Q: The target is a probable extracytoplasmic function alternative sigma factor from Lentisphaera, possibly one domain of it: MKPEEIIANFSKEHRRLWAMAYSICHDYHLCDDILQEVSITLIKKADDFDSERAFLPWAIGITRIQALRASQKKKLDKLDLSEDSLDIIEKQICENYQDEVLESRLQSLKSCLGKISGENYQILKMKYIKGESARQIAQSIGRSETATHSLLQRLRLSLQKCIISKAINS

The starting binder is a nanobody, numbered sequentially rather than by an antibody scheme: EVQLVESGGGQVETGGSLRLSCQASGSVSRITFIAWFRQRPGKEREFVATILMRSDITTYGSSVKGRFTISRDNAKSTVYLQMNSLKPEDTAVYYCYAPYGYYNSWGQGTQVTVSS

Backbone model:
Amino acid sequence: MKPEEIIANFSKEHRRLWAMAYSICHDYHLCDDILQEVSITLIKKADDFDSERAFLPWAIGITRIQALRASQKKKLDKLDLSEDSLDIIEKQICENYQDEVLESRLQSLKSCLGKISGENYQILKMKYIKGESARQIAQSIGRSETATHSLLQRLRLSLQKCIISKAINS
Amino acid sequence: EVQLVESGGGQVETGGSLRLSCQASGSVSRITFIAWFRQRPGKEREFVATILMRSDITTYGSSVKGRFTISRDNAKSTVYLQMNSLKPEDTAVYYCYAPYGYYNSWGQGTQVTVSS
């Protein structure tokens, strides 16, 4: 694919690329940085584009990788809600919806993240931002390591259910 | 929000030169890249040139490569399009475009007319 075609397609799809980054990082400034790196990567890899692939799935895949990488570098645990949740979000973004539908789904994600209680948000922050081990978190909240792992898993699942529910009902 | 204002359009003879400016204001640190598009009479908007804001990597449409140069003044968030060896086919309204976050902005456009 020629570089000018990359820029034209990026311009058309940038909202979807940003939404993918935001679903992983939930940080406006980091997402802006990620899209800068994505645009560079897409131009550098233009000759590697498989002519049998559509632009958006290819660009979304690169965005997902860059967002996960950037999240780890910032010591945000990727907050990889789960591979299943990311796959669902990616499929919704890649479907040929109007911008209004895509914006509604992004707002659902923001709403679901905002429903995490202060205690549960602090637990997620300890794990993913502060980089504390499950043992350290368990000591802080007065639970076993096993219970702490189960709690983190349930929080991720609860968020996933919220996102799916809002996507269906929107 | 990002606002874009183009300037520098006008009328010039074939072989002449013009320099367009695109001044960005507002949340300019969020801009991914600034690009020039043009719309020739009866045609859809077409890509002309772009500059990536963090890396300064530039990309040009095949019809303008070698004749047009995009650059920027980092201190003032202004992007320039130097257009040399202009042809009648370059006659168009030139638009500045910037994606930022989930949004994008277009300028109002500036007319370039290249006479024979």
């Amino acid at each position: 694919m020629k570089p000018e075609e990359i820029i034209a397609n990026f311009s058309k799809e940038h909202r979807r690329l940003w939404a993918m980054a935001y679903s992983i990082c939930h940080d406006y400034h980091l997402c802006d940085d990620i899209l800068q790196e994505v645009s560079i990567t897409l131009i550098k890899k233009a000759d590697d584009f498989d002519s049998e692939r559509a632009f958006l799935p290819w660009a979304i895949g690169i965005t997902r990788i860059q967002a996960l990488r950037a999240s780890q570098k910032k010591k945000l645990d990727k907050l990889d809600l789960s591979e299943d949740s990311l796959d669902i979000i990616e499929k919704q973004i890649c479907e040929n919806y109007q911008d209004e539908v895509l914006e509604s789904r992004l707002q659902s994600l923001k709403s679901c993240l905002g429903k995490i209680s202060g205690e549960n948000y602090q637990i997620l922050k300890m794990k993913y931002i502060k980089g504390e081990s499950a043992r350290q978190i368990a000591q802080s909240i007065g639970r076993s390591e096993t219970a702490t792992h189960s709690l983190l898993q349930r929080l991720r699942l609860s968020l996933q259910k919220c996102i799916i529910s809002k996507a269906i009902n929107s | 929000e990002v606002q874009l204002v183009e300037s520098g359009g006008g009328q010039v003879e074939t072989g002449g030169s013009l320099r367009l400016s695109c001044q960005a204001s507002g949340s300019v640190s969020r801009i991914t890249f600034i690009a020039w598009f043009r719309q020739r009479p009866g045609k859809e908007r077409e890509f002309v040139a772009t500059i990536l804001m963090r890396s300064d990597i530039t990309t040009y449409g095949s019809s303008v490569k070698g004749r047009f140069t995009i650059s920027r003044d980092n201190a003032k968030s202004t992007v320039y399009l130097q257009m040399n060896s202009l042809k009648p086919e370059d006659t168009a309204v030139y638009y500045c475009y910037a994606p930022y976050g989930y949004y994008n902005s277009w300028g109002q456009g500036t007319q370039v007319t290249v006479s024979s």

A: All structures and binding outcomes here are computed, and nothing has been measured.

Q: The first mutant is Y102→R + Y103→R, in the binder's CDR3. Y102 lies against the target's R15, W18, L102, E103 and L106, with hydrogen bonds to R15 and E103, while Y103's backbone bonds to target H14. What happens?

A: Predicted affinity is far lower, so the starting design remains the reference, the best so far. No reliable complex emerges. Losing a well-surrounded ring and adding positive charge near target R15 could both hurt.

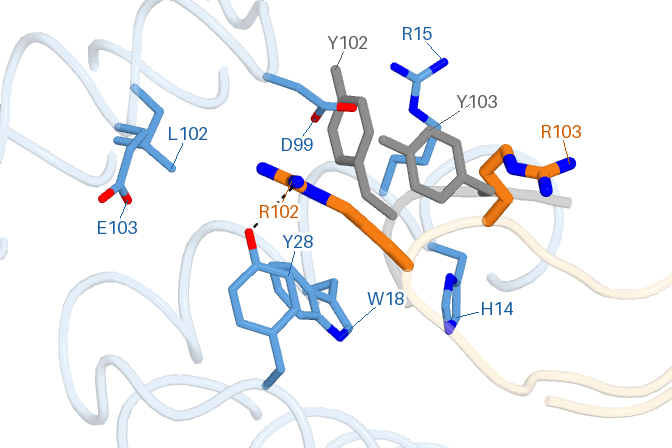
Y102→R + Y103→R near target H14, R15, W18 and E103, with old side chains in gray, new ones in orange and target residues in blue. Here and below, any dashes link polar atoms that lie close in one sampled model; the text goes by what most predictions agree on, which may be fewer bonds.

Q: What about F33→I + G101→S? In CDR1, F33 rests on the target's I7 and F10, and in CDR3, G101 only grazes its H14, W18 and D32.

A: This mutant is predicted to bind much more weakly and has no dependable placement. Branched isoleucine may fit poorly, or the loop may need glycine's flexibility.

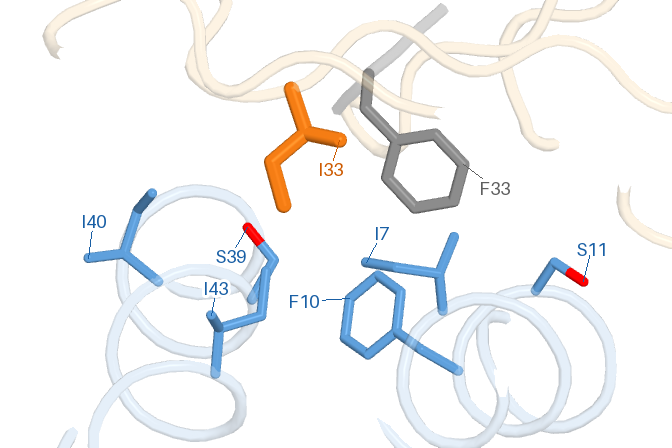
F33→I beside target I7, F10 and S11.

Q: CDR1's R30 forms a salt bridge with target D32, and CDR3's N104 touches target H14. How does R30→V + N104→L fare?

A: It is expected to be a far weaker binder, and its position on the target is uncertain. Both swaps put hydrocarbon beside polar partners, and valine cannot form the salt bridge, but either could be responsible.

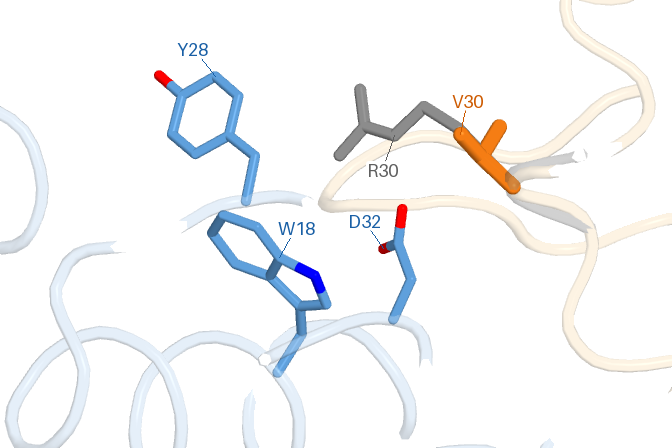
R30→V, overlaid on the reference pose, near target W18, Y28 and D32.

Q: And T59→N + Y102→D? T59, in CDR2, touches target P3 and E4, and Y102 sits in the patch around target W18 and L106.

A: Predicted affinity drops steeply, with no trustworthy pose. Aspartate cannot cover that partly hydrophobic patch. Both mutants that give Y102 a charge suggest the ring matters, though each carries a second swap.

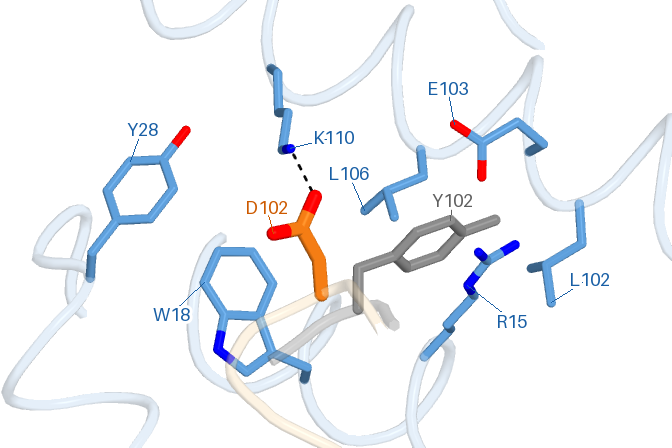
Y102→D among target R15, W18, L102, E103 and L106.

Q: In CDR1, T32 contacts the target's F10 and Q36. What does T32→L do?

A: Predicted affinity is about the same, and the reference stands. Leucine keeps both contacts and reaches target L35, but binder R30 loses its close packing against target D32. The gain and loss may cancel.

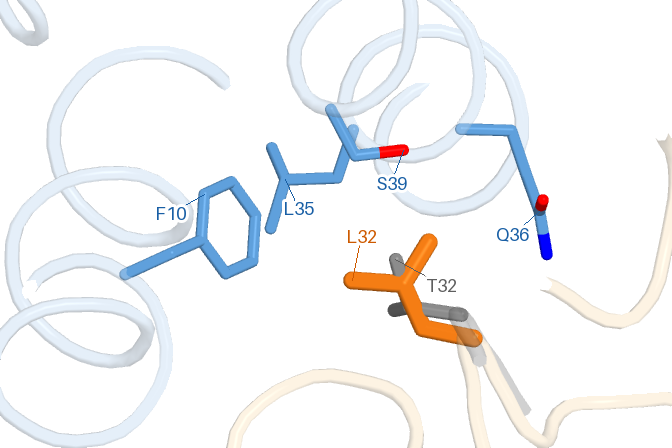
T32→L beside target F10, L35 and Q36.

Q: How about L52→N, where the CDR2 leucine leans on target S39 and I40?

A: That swap alone is predicted to make binding far weaker, leaving no credible pose. Asparagine is similar in size but polar, so this spot probably needs a hydrophobic side chain.

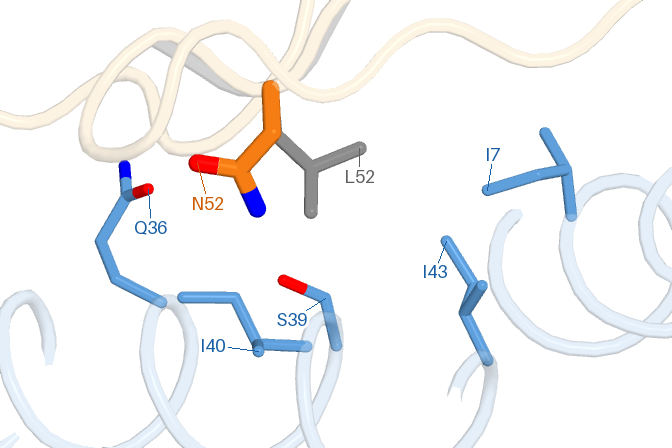
L52→N, overlaid on the reference pose, near target S39, I40 and I43.

Q: Take F33→M + T59→I. F33 covers target I7 and F10, while T59 meets target P3 and E4.

A: The pair is predicted to bind more tightly and becomes the reference. M33 keeps both partners, and I59 touches target P3, I7 and I43. Elsewhere, binder I31 and T32 lose contact with target Q36, and L52 with target S39. Fuller hydrophobic coverage around I7 may outweigh those losses, though the credit cannot be divided between the swaps.

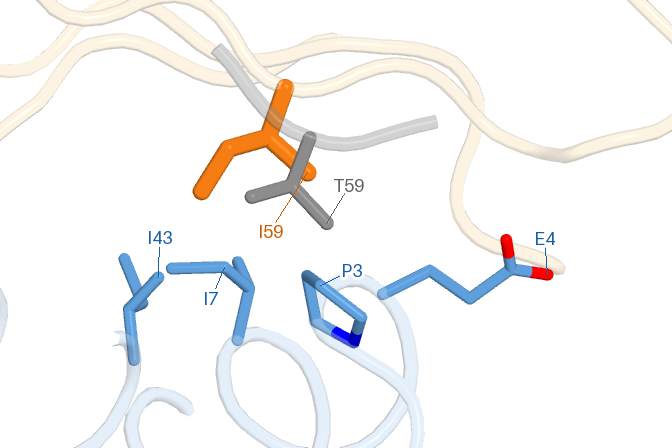
T59→I among target P3, E4, I7 and I43.

Q: In this reference, R30 touches target Y28 as well as pairing with D32. What comes of R30→Y?

A: A much weaker binder is expected. Tyrosine touches target H29 instead, the salt bridge disappears, and binder M33 comes away from target I7. A neutral ring apparently cannot stand in for the charge pair.

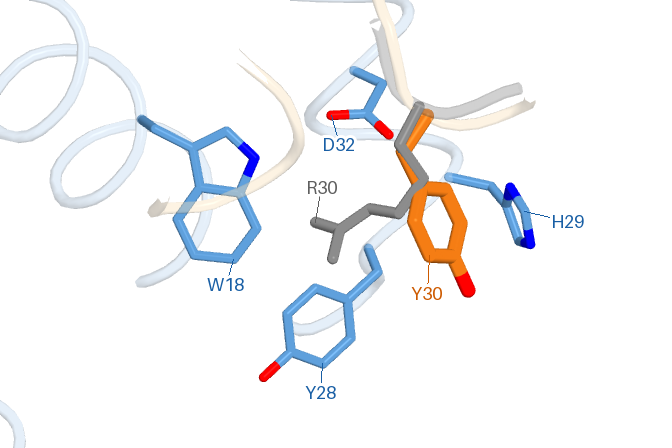
R30→Y near target Y28, H29 and D32.

Q: CDR3's Y97 rests against target S11 and hydrogen-bonds to its backbone. What is the effect of Y97→F?

A: Predicted affinity is higher, and this mutant is the new reference. Phenylalanine stays against S11 without the hydrogen bond, while binder N104 gains one to target H14. The hydroxyl's bond may not have repaid the cost of shedding water, or its removal may let the loop settle better.

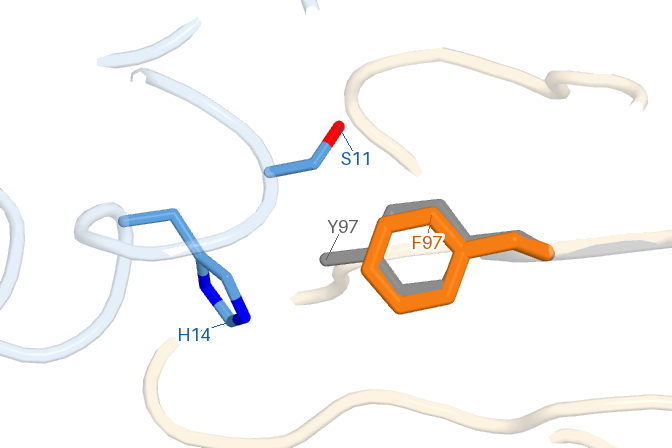
Y97→F beside target S11 and H14.

Q: Next is S55→L + I59→T, both in CDR2. S55 touches target I40, and I59 contacts target P3, E4, I7 and I43.

A: Binding is predicted to be far weaker, with no convincing placement. Restoring threonine probably gives up hydrophobic contact, but leucine could also crowd I40.

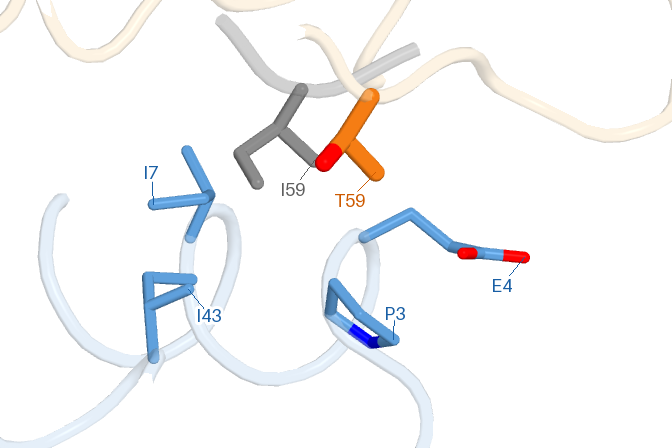
I59→T near target P3, E4, I7 and I43.

Q: What of R30→H + P99→T? R30 has its salt bridge to target D32, and CDR3's P99 lies against target H14.

A: Predicted affinity is lower. H30 offers D32 only a hydrogen bond, and T99 still touches H14. Binder G101 gains a backbone bond to D32 and M33 meets target S11, but T32 and M33 lose target F10 and I7, respectively. Losing the charge pair or proline's rigidity may unsettle the loops.

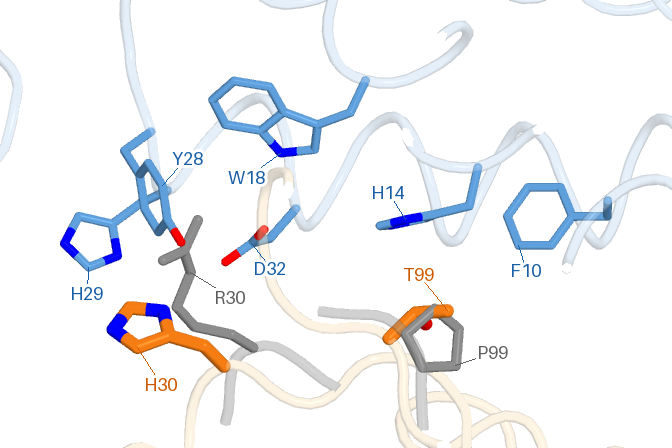
R30→H + P99→T near target F10, H14 and D32.

Q: Consider P99→G + Y103→W. P99 presses on target H14, while Y103 now only brushes target H14 and K110.

A: This one is predicted to bind much more weakly. W103 reaches target L106 and makes a backbone bond to H14, and framework S62 bonds to target E4. However, G99 hardly meets H14, and binder N104 loses its bond there. Glycine may loosen the loop, or tryptophan may displace it.

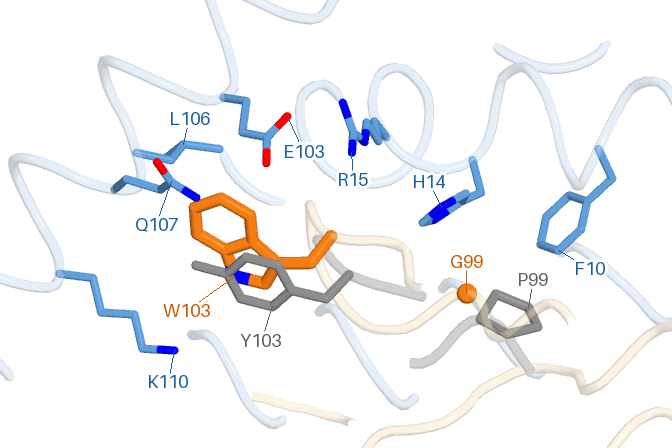
P99→G + Y103→W near target H14, L106 and K110.

Q: CDR2's R54 forms a salt bridge with target D33 and touches Q36. How does R54→L compare?

A: It is expected to be a weaker binder. Leucine touches target Q36, E37 and I40, but the salt bridge is gone. This acidic stretch seems to value positive charge above extra packing.

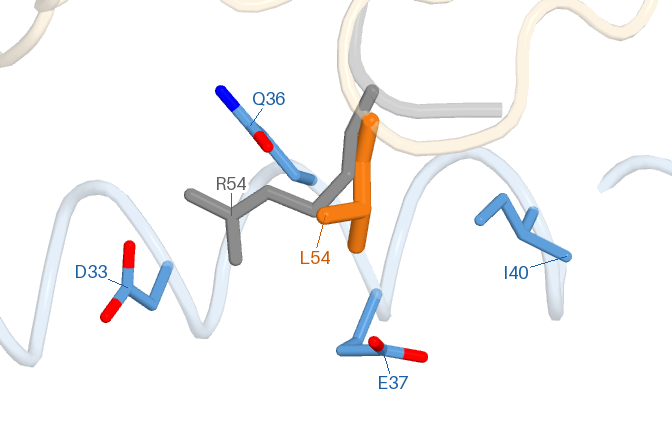
R54→L beside target D33, Q36, E37 and I40.

Q: And T50→Y + Y103→T? T50, in CDR2, touches target I7, and Y103 skims target H14 and K110.

A: Predicted affinity is much lower. Y50 keeps I7 and bonds to target S39, while T103 hardly reaches H14. Binder G101 and Y102 gain contacts with target D32 and A19, but CDR1's R30, T32 and M33 lose packing on target D32, F10 and I7, respectively. The bulky ring may pry CDR1 away, although Y103→T could contribute.

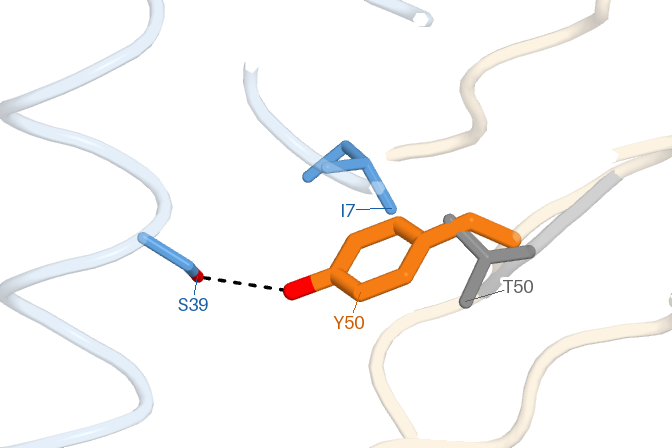
T50→Y near target I7 and S39, with the reference binder overlaid on the new pose.

Q: What happens with R30→K + G101→I? R30 pairs with target D32, and G101's backbone now hydrogen-bonds to target H14.

A: The mutant is predicted to bind far more weakly, and no pose can be trusted. Lysine keeps the charge, so crowding by isoleucine is a plausible cause, but lysine's shorter reach may also matter.

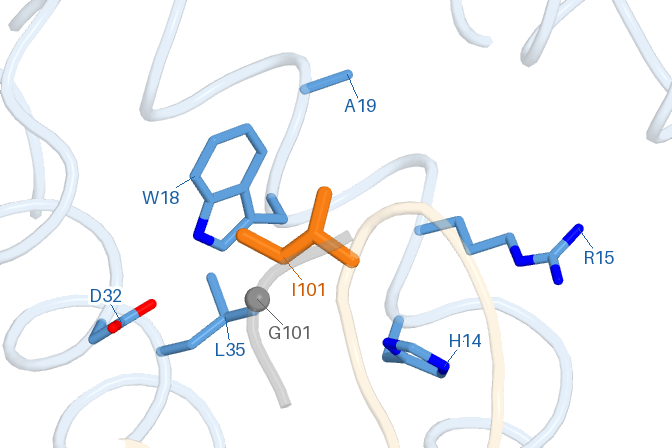
G101→I, overlaid on the reference pose, near target H14, W18 and D32.

Q: How does T32→L + N104→E fare? T32 touches target F10 and Q36, and N104 hydrogen-bonds to target H14.

A: It is expected to be a stronger binder and becomes the reference. L32 adds target L35, while E104 keeps the H14 bond and forms a salt bridge with target R15. Binder S62 gains a bond to target E4, though G101 loses its H14 bond and R30 packs less closely on target D32. Since T32→L alone changed little earlier, the new charge pair is a likely contributor, but N104→E is never tested alone.

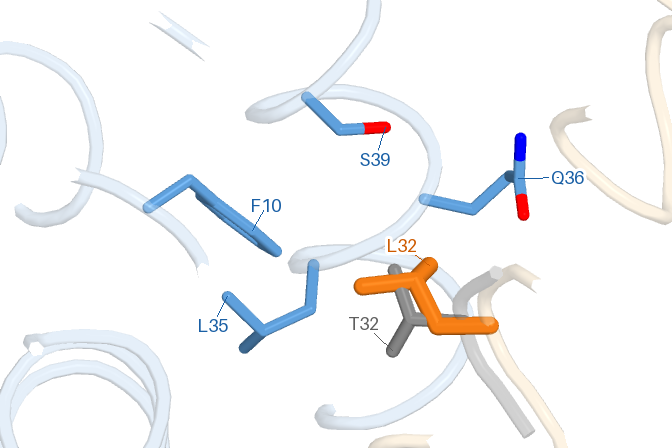
T32→L next to target F10, L35 and Q36.

Q: Which design is best overall?

A: That last mutant, whose predicted affinity is far higher than the starting design's. It carries T32→L + F33→M + T59→I + Y97→F + N104→E: EVQLVESGGGQVETGGSLRLSCQASGSVSRILMIAWFRQRPGKEREFVATILMRSDITIYGSSVKGRFTISRDNAKSTVYLQMNSLKPEDTAVYYCFAPYGYYESWGQGTQVTVSS

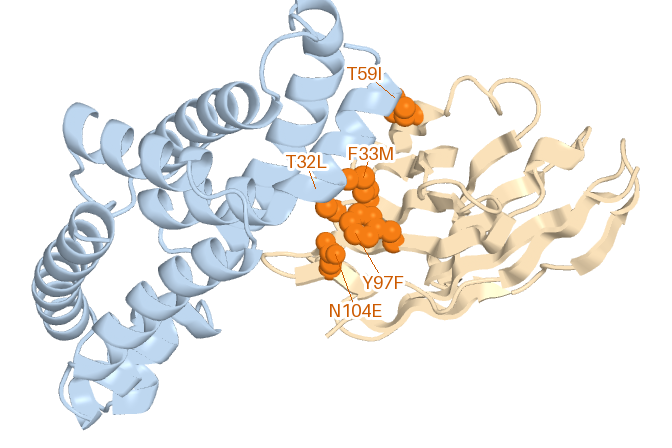
The whole final complex, with the target in pale blue, the binder in pale orange and side chains that differ from the start as orange spheres.

Q: What does this target want from a binder?

A: The predictions favor a hydrophobic center with complementary charges around it. Binder L32, M33, L52 and I59, together with F47 and T50, cover the surface formed by target P3, I7, F10, L35 and I43. In CDR3, F97 suits target S11 without a hydroxyl, P99 rests on H14, and Y102 spreads its ring over R15, W18 and L106. Arginines at binder positions 30 and 54 pair with target D32 and D33, and glutamate at 104 pairs with R15.

Single swaps argue against making position 52 polar or replacing either arginine with a neutral residue. Less certainly, because the evidence comes from paired swaps, the predictions disfavor charge at 102, bulk at 50, and replacing P99 or G101.